Researcher: The target is the cell division protein DivIVA from Alicyclobacillaceae, and the site is a largely helical surface.

Target sequence: MGKKKYFTLAEANALVPRLETMLGQLQGLKRDLQRKYHQLQEIKKAYSEASTLQRDAFFQEEAELEFLMWSANSMLQQILDTGVEVKDIDTGLCDFYAVMGGQEIYLCWKQGEPEITHWHGIYEGFIGRKKFE

Starting nanobody (VHH): QLQLQESGPGLVKPSETLSLTCTVSGGSITGPIYYWSWIRQPPGKGLEWIGHIYPNGSTKYNPSLKNRVTISVDTSKNQFSLKLSSVTAADTAVYYCARGFGIMDVELSRGQGTLVTVSS

Predicted starting complex, target first:
Amino acid sequence: MGKKKYFTLAEANALVPRLETMLGQLQGLKRDLQRKYHQLQEIKKAYSEASTLQRDAFFQEEAELEFLMWSANSMLQQILDTGVEVKDIDTGLCDFYAVMGGQEIYLCWKQGEPEITHWHGIYEGFIGRKKFE
Amino acid sequence: QLQLQESGPGLVKPSETLSLTCTVSGGSITGPIYYWSWIRQPPGKGLEWIGHIYPNGSTKYNPSLKNRVTISVDTSKNQFSLKLSSVTAADTAVYYCARGFGIMDVELSRGQGTLVTVSS
Repeated sequence: MGKKKYFTLAEANALVPRLETMLGQLQGLKRDLQRKYHQLQEIKKAYSEASTLQRDAFFQEEAELEFLMWSANSMLQQILDTGVEVKDIDTGLCDFYAVMGGQEIYLCWKQGEPEITHWHGIYEGFIGRKKFE
Repeated sequence: QLQLQESGPGLVKPSETLSLTCTVSGGSITGPIYYWSWIRQPPGKGLEWIGHIYPNGSTKYNPSLKNRVTISVDTSKNQFSLKLSSVTAADTAVYYCARGFGIMDVELSRGQGTLVTVSS
């Protein structure tokens, strides 16, 4: 809580290429998770009691889901370990805690932007972001 | 397999506090990737999310129920609980506890539910 990392613009921009890669990987894992989760829901719905073979296959699918869950969490933790705040995984919205003009603000980056060009107040979010002058 | 069981009084008087416990078996409540939720379904209506808690104590609550909800975790008993204060007839519902996964924000497991009636 009181151990937020403060970024300079240069520090945050240096992370952008890494964030692009890690967000892409996390988004891929999330898609794999969604597919596996839906598969398991369909299996559960179609069958309340299984033969031994069907039960073994269901167990294997559950183990794969759990592995993907831990993998996705590991990737998210790697992103968070940089000190960035991930505001939305799907759209790749990231905030970098900073100080500008004596005020605490967020440097604001959206995946696909080649560098950080916007900021917003602590309570304003992406919609209220402003371009640097 | 992970199982979730709701327990608590089925009848609560108006203005009192509704208190429920969820006991988790077949798995540990301390797994850091999971959150633990309370959900309810009033008669003839859809499911309403009440809130959730992570094992580290971090909570998030439905804004429409704010200030009336407390969710807590007791890792030594492998349990988490709901307290909903100042209840009215509108709080009559089937209450469920559940386990979720935050990255996808999906429910992985849900208890069978327990009916709580708010009545004099």

Where do they meet?

Modeller: The binder's CDR1 loop lies against target Met69, Trp70 and Asn73, while CDR3 covers Leu33, Gln34, Tyr37, Met69, Ala72, Asn73 and Leu76. Numbering runs sequentially along each chain and follows no antibody scheme. Every outcome rests on scoring the interface of a predicted structure, so neither is measured.

Researcher: What do M104Y and L108T do together in CDR3?

Modeller: Binder Met104 touches target Leu33, Gln34 and Tyr37, and binder Leu108 touches Tyr37 and Met69. The variant greatly underperforms the start in silico and has no reliable pose. Crowding at 104 or lost hydrophobic surface at 108 could be responsible. The start remains the running best, the base for each variant until one outperforms it.

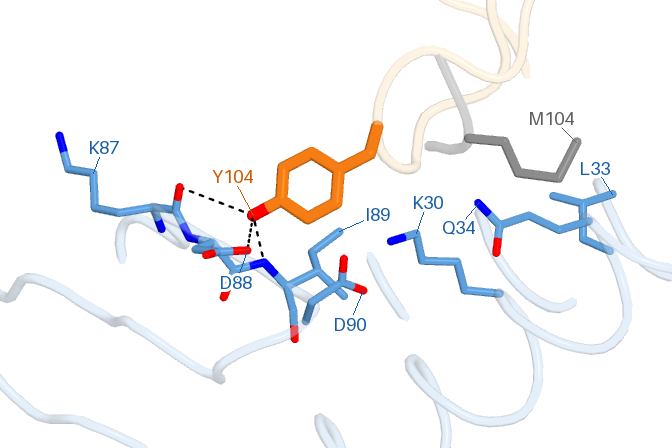
M104Y near target Lys30, Leu33 and Gln34, with the old side chain gray, the new one orange and target residues blue. In every panel, a dashed line is a polar contact in that particular model; the discussion ignores those that don't recur across predictions.

Researcher: And G31V, in CDR1?

Modeller: Binder Gly31 has no consistent contact with the target. Valine underperforms in silico on this background, leaving the binder's placement uncertain. The contacts do not explain why.

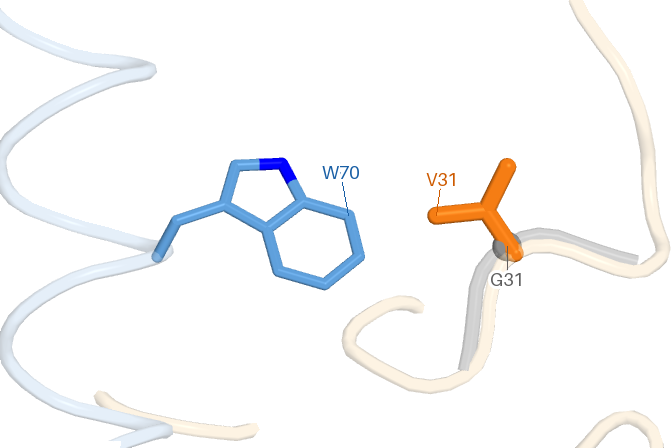
G31V overlaid on the earlier pose, beside target Trp70.

Researcher: What about I103E?

Modeller: Ile103, in CDR3, rests against target Ala72, Asn73 and Leu76. In silico, glutamate underperforms by a wide margin, with no dependable pose. Burying a charge against alanine and leucine probably costs too much.

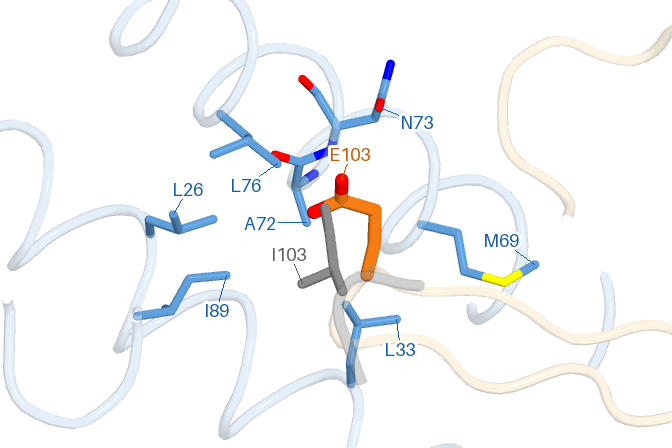
I103E overlaid on the earlier pose, near target Ala72, Asn73 and Leu76.

Researcher: How does I103K fare with L108F?

Modeller: These replace the same isoleucine and the binder leucine touching target Tyr37 and Met69. The pair underperforms the running best in silico, and its contacts are unresolved. Lysine may suit a nonpolar position poorly, but its effect cannot be separated from phenylalanine's.

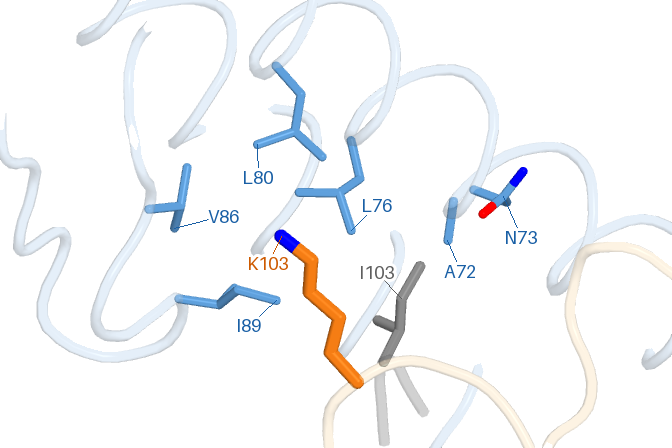
I103K superimposed on the earlier pose, by target Ala72, Asn73 and Leu76.

Researcher: What happens with F101K?

Modeller: Phe101 of CDR3 bridges target Leu33 and Met69. Lysine underperforms heavily in silico, and no clear binding arrangement emerges. A flexible, charged side chain is presumably a poor substitute for a ring between two hydrophobic residues.

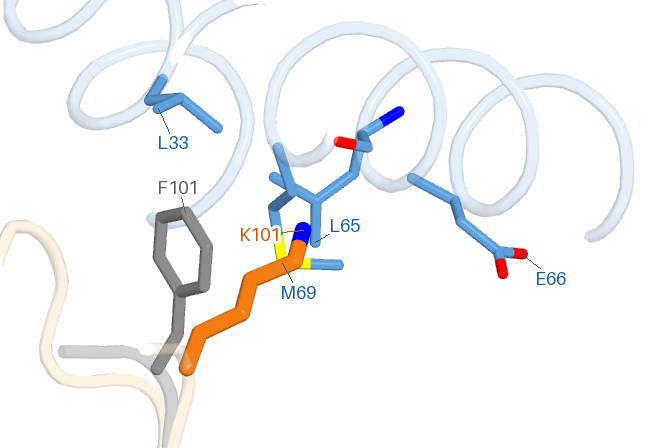
F101K placed on the earlier pose, near target Leu33 and Met69.

Researcher: And Y34I?

Modeller: Tyr34 of CDR1 leans on target Met69. This variant underperforms in silico and cannot be placed reliably. Aromatic rings pair well with methionine sulfur, an interaction that isoleucine would give up.

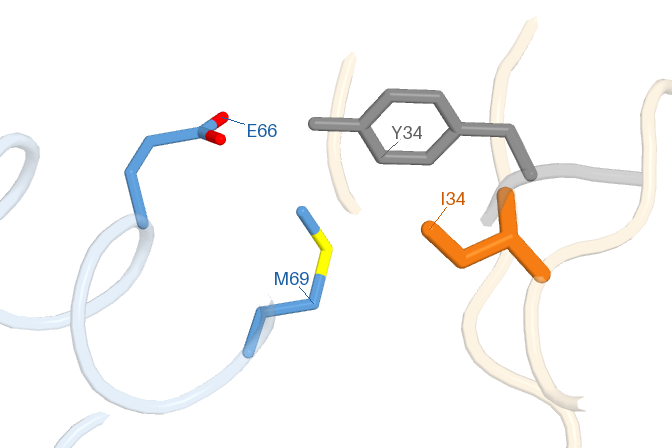
Y34I beside target Glu66 and Met69.

Researcher: What about M104F with E107S?

Modeller: Binder Met104 meets target Leu33, Gln34 and Tyr37, while Glu107, also in CDR3, has a backbone hydrogen bond to Tyr37. Together the substitutions underperform sharply in silico, without a trustworthy pose. The ring may fit badly, or serine may alter the loop.

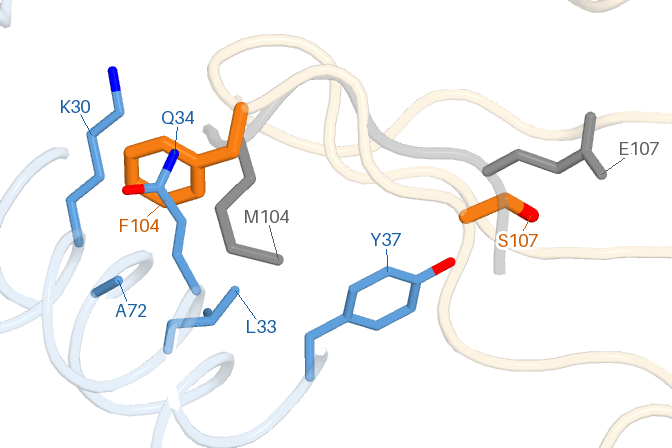
M104F and E107S with target Leu33, Gln34 and Tyr37.

Researcher: What does M104Y do alone?

Modeller: It replaces only the methionine lying against target Leu33, Gln34 and Tyr37. The variant greatly underperforms in silico, with no settled pose, so tyrosine is damaging even without L108T. This spot may not accommodate a broad, rigid ring.

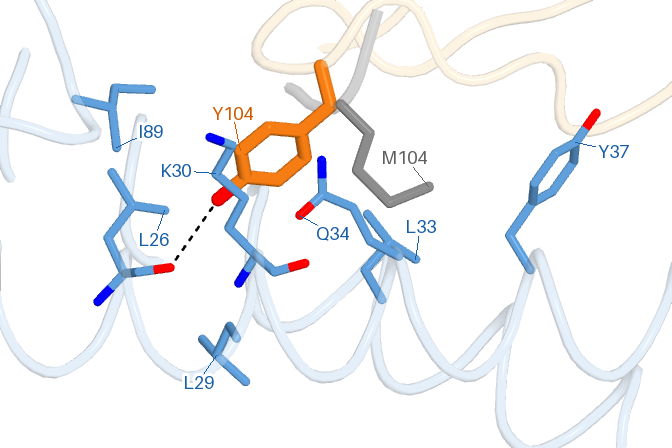
M104Y among target Lys30, Leu33, Gln34 and Tyr37.

Researcher: And I33N with Y34A?

Modeller: In CDR1, Ile33 touches target Met69, Trp70 and Asn73, and Tyr34 shares Met69. In silico the pair underperforms severely, and its placement is uncertain. Both substitutions remove hydrophobic surface, a likely cause, though their shares are unknown.

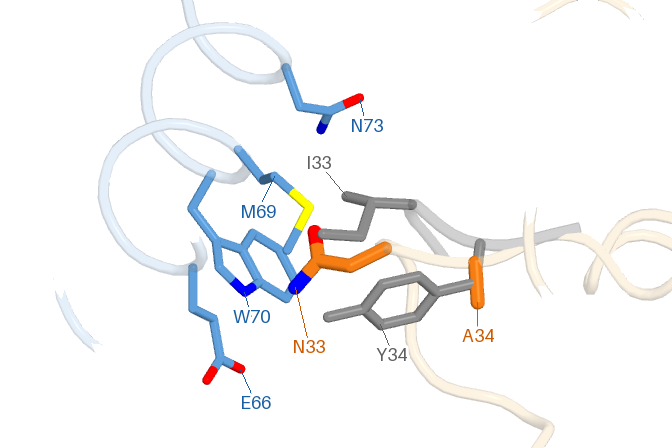
I33N and Y34A overlaid on the earlier pose, near target Met69, Trp70 and Asn73.

Researcher: How about F101N with I103P?

Modeller: Binder Phe101 spans target Leu33 and Met69, and binder Ile103 meets Ala72, Asn73 and Leu76. This combination underperforms by a long way in silico, yielding no reliable contacts. Asparagine is small and polar, and proline restricts the backbone, so either could disrupt CDR3.

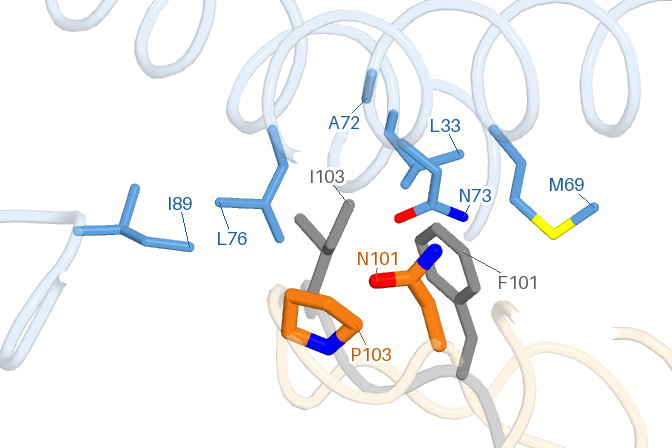
I103P and F101N with target Leu33, Met69, Ala72 and Leu76.

Researcher: And F101M with M104H?

Modeller: Both original residues touch target Leu33, with Phe101 also reaching Met69, and Met104 reaching Gln34 and Tyr37. The variant strongly underperforms in silico and lacks a convincing pose. Histidine may share tyrosine's difficulty at 104, but losing the ring at 101 could matter too.

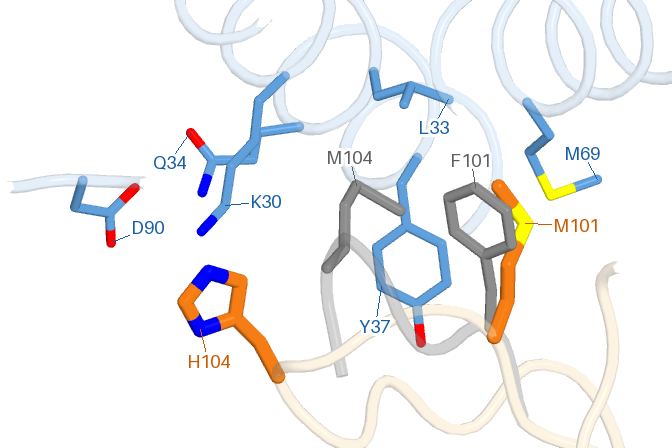
M104H and F101M placed on the earlier pose, by target Leu33, Tyr37 and Met69.

Researcher: What does E107M do?

Modeller: Binder Glu107 has that backbone hydrogen bond to target Tyr37. Methionine underperforms greatly in silico, leaving the pose unresolved. A backbone bond alone does not explain this, though the charged side chain may help maintain the loop's shape.

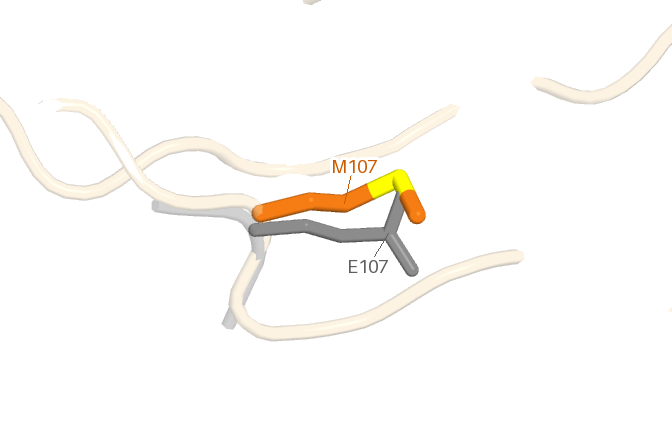
E107M overlaid on the earlier pose, with no target residue near enough to draw.

Researcher: What about P32V?

Modeller: Pro32 of CDR1 sits against target Trp70. Valine outperforms the start in silico, and this variant becomes the running best. Val32 makes a backbone hydrogen bond to target Asn73 and touches Leu76, Gln77 and Leu80. Unlike proline, valine has a backbone NH and no ring constraint, which may let the loop settle differently along the helix.

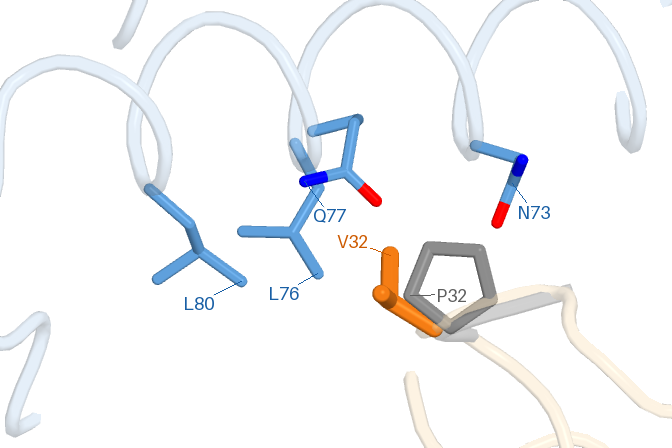
P32V with the old binder overlaid on the new pose, near target Asn73, Leu76, Gln77 and Leu80.

Researcher: With Val32 in place, how do Y34A and I103V fare?

Modeller: Binder Tyr34 still touches target Met69, whereas Ile103 now lies against target Lys30. In silico, the pair underperforms the running best by a large margin and has no dependable pose. Both side chains shrink and may leave gaps, but neither substitution is tested alone.

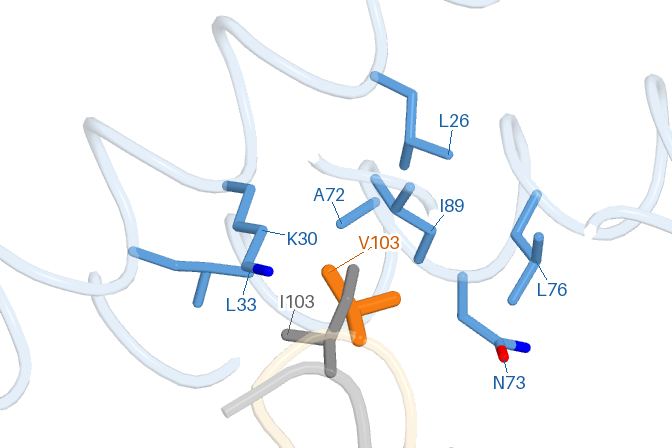
I103V with target Leu26, Lys30 and Leu33.

Researcher: And G31V on the Val32 background?

Modeller: Here binder Gly31 just grazes target Asn73. The variant outperforms the running best in silico, so Val31 is kept. It contacts target Trp70, although binder Ile33 loses its backbone hydrogen bond to Asn73 and its contact with Leu76, and binder Leu108 leaves Met69. Val31 plausibly covers tryptophan surface that Pro32 occupies in the start, which would explain why the same substitution underperforms there.

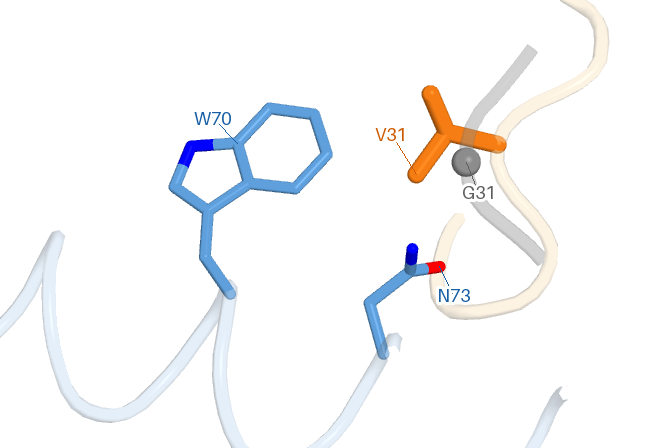
G31V beside target Trp70 and Asn73.

Researcher: What do Y34F and M104L do together?

Modeller: Binder Tyr34 rests on target Met69, and Met104 on target Leu33, Gln34 and Tyr37. In silico this pair outperforms the running best, and both are carried forward. The contacts at both positions persist, while Phe34 adds target Trp70 and Leu104 adds target Lys30. A less polar ring and a compact, branched side chain may each fit more snugly, but neither can take sole credit.

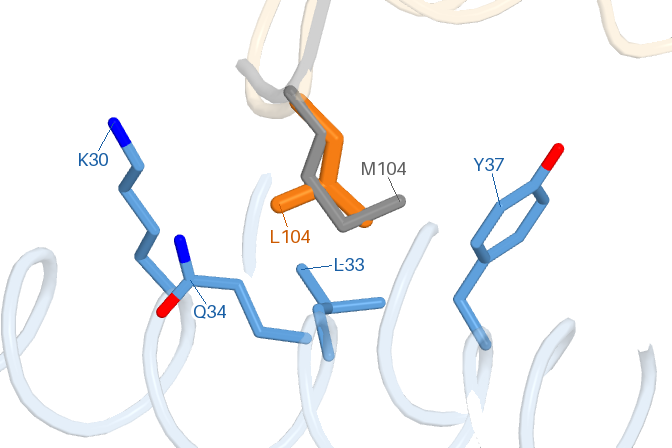
M104L among target Lys30, Leu33, Gln34 and Tyr37.

Researcher: How about L104R?

Modeller: Binder Leu104 nestles among target Lys30, Leu33, Gln34 and Tyr37. Arginine underperforms drastically in silico, with no reliable placement. It probably brings too much length to this patch, along with a positive charge close to Lys30.

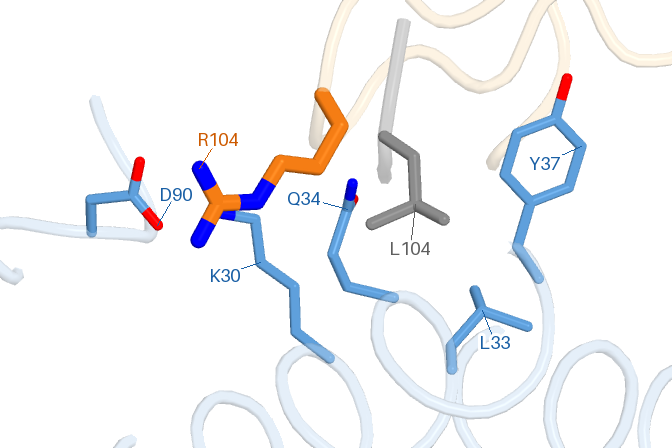
L104R near target Lys30, Leu33, Gln34 and Tyr37.

Researcher: And V31E with L104M?

Modeller: Binder Val31 covers target Trp70, and Leu104 touches target Lys30, Leu33, Gln34 and Tyr37. The variant greatly underperforms in silico, so neither substitution is kept. Glu31 leaves Trp70 to touch and hydrogen-bond to target Asn73, binder Ile33 regains its backbone bond to Asn73, and Met104 lacks the Lys30 contact. The added hydrogen bonds apparently fail to offset the lost packing, though the two substitutions cannot be disentangled.

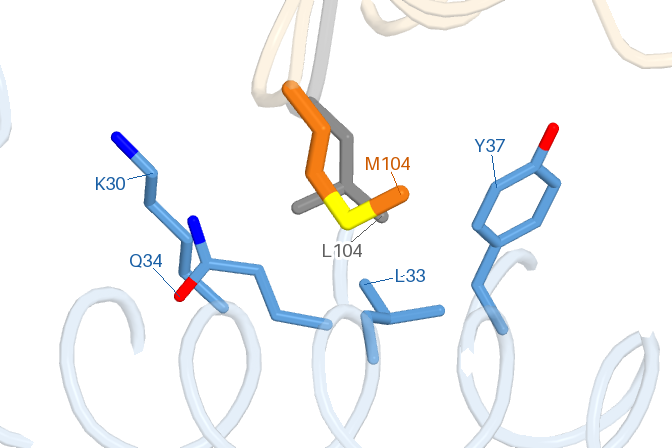
L104M with target Lys30, Leu33, Gln34 and Tyr37.

Researcher: Which design is best overall?

Modeller: The one carrying G31V, P32V, Y34F and M104L. It far outperforms the start in silico, and its interface is predicted with confidence.

Its sequence is: QLQLQESGPGLVKPSETLSLTCTVSGGSITVVIFYWSWIRQPPGKGLEWIGHIYPNGSTKYNPSLKNRVTISVDTSKNQFSLKLSSVTAADTAVYYCARGFGILDVELSRGQGTLVTVSS

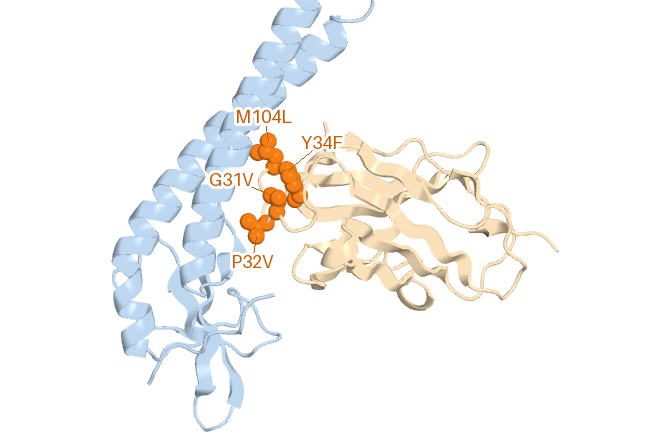
The whole final complex, with the target pale blue, the binder pale orange and side chains that differ from the start as orange spheres.

Researcher: What does this target want from a binder?

Modeller: The predictions favor two hydrophobic loops laid against its helices. In CDR1, they favor valine at 32, reaching target Leu76 and Leu80 with a backbone hydrogen bond to Asn73. With that in place, valine at 31 covers target Trp70. Binder Ile33 lies against Met69 and Asn73, and an aromatic residue at 34, phenylalanine in the best design, meets Met69 and Trp70.

In CDR3, the favored arrangement has Phe101 bridging target Leu33 and Met69, Ile103 against Lys30, and a medium-sized nonpolar side chain such as leucine at 104, among Lys30, Leu33, Gln34 and Tyr37. Binder Val106 touches Tyr37, and Leu108 is back against Met69. Glutamate is preferred to methionine at 107, for reasons the contacts leave unclear.

The predictions argue against the charged residues tried at 101, 103 and 104, bulky rings at 104, and removing the ring at 34. They also suggest keeping hydrophobic coverage even where a polar substitution offers an extra hydrogen bond.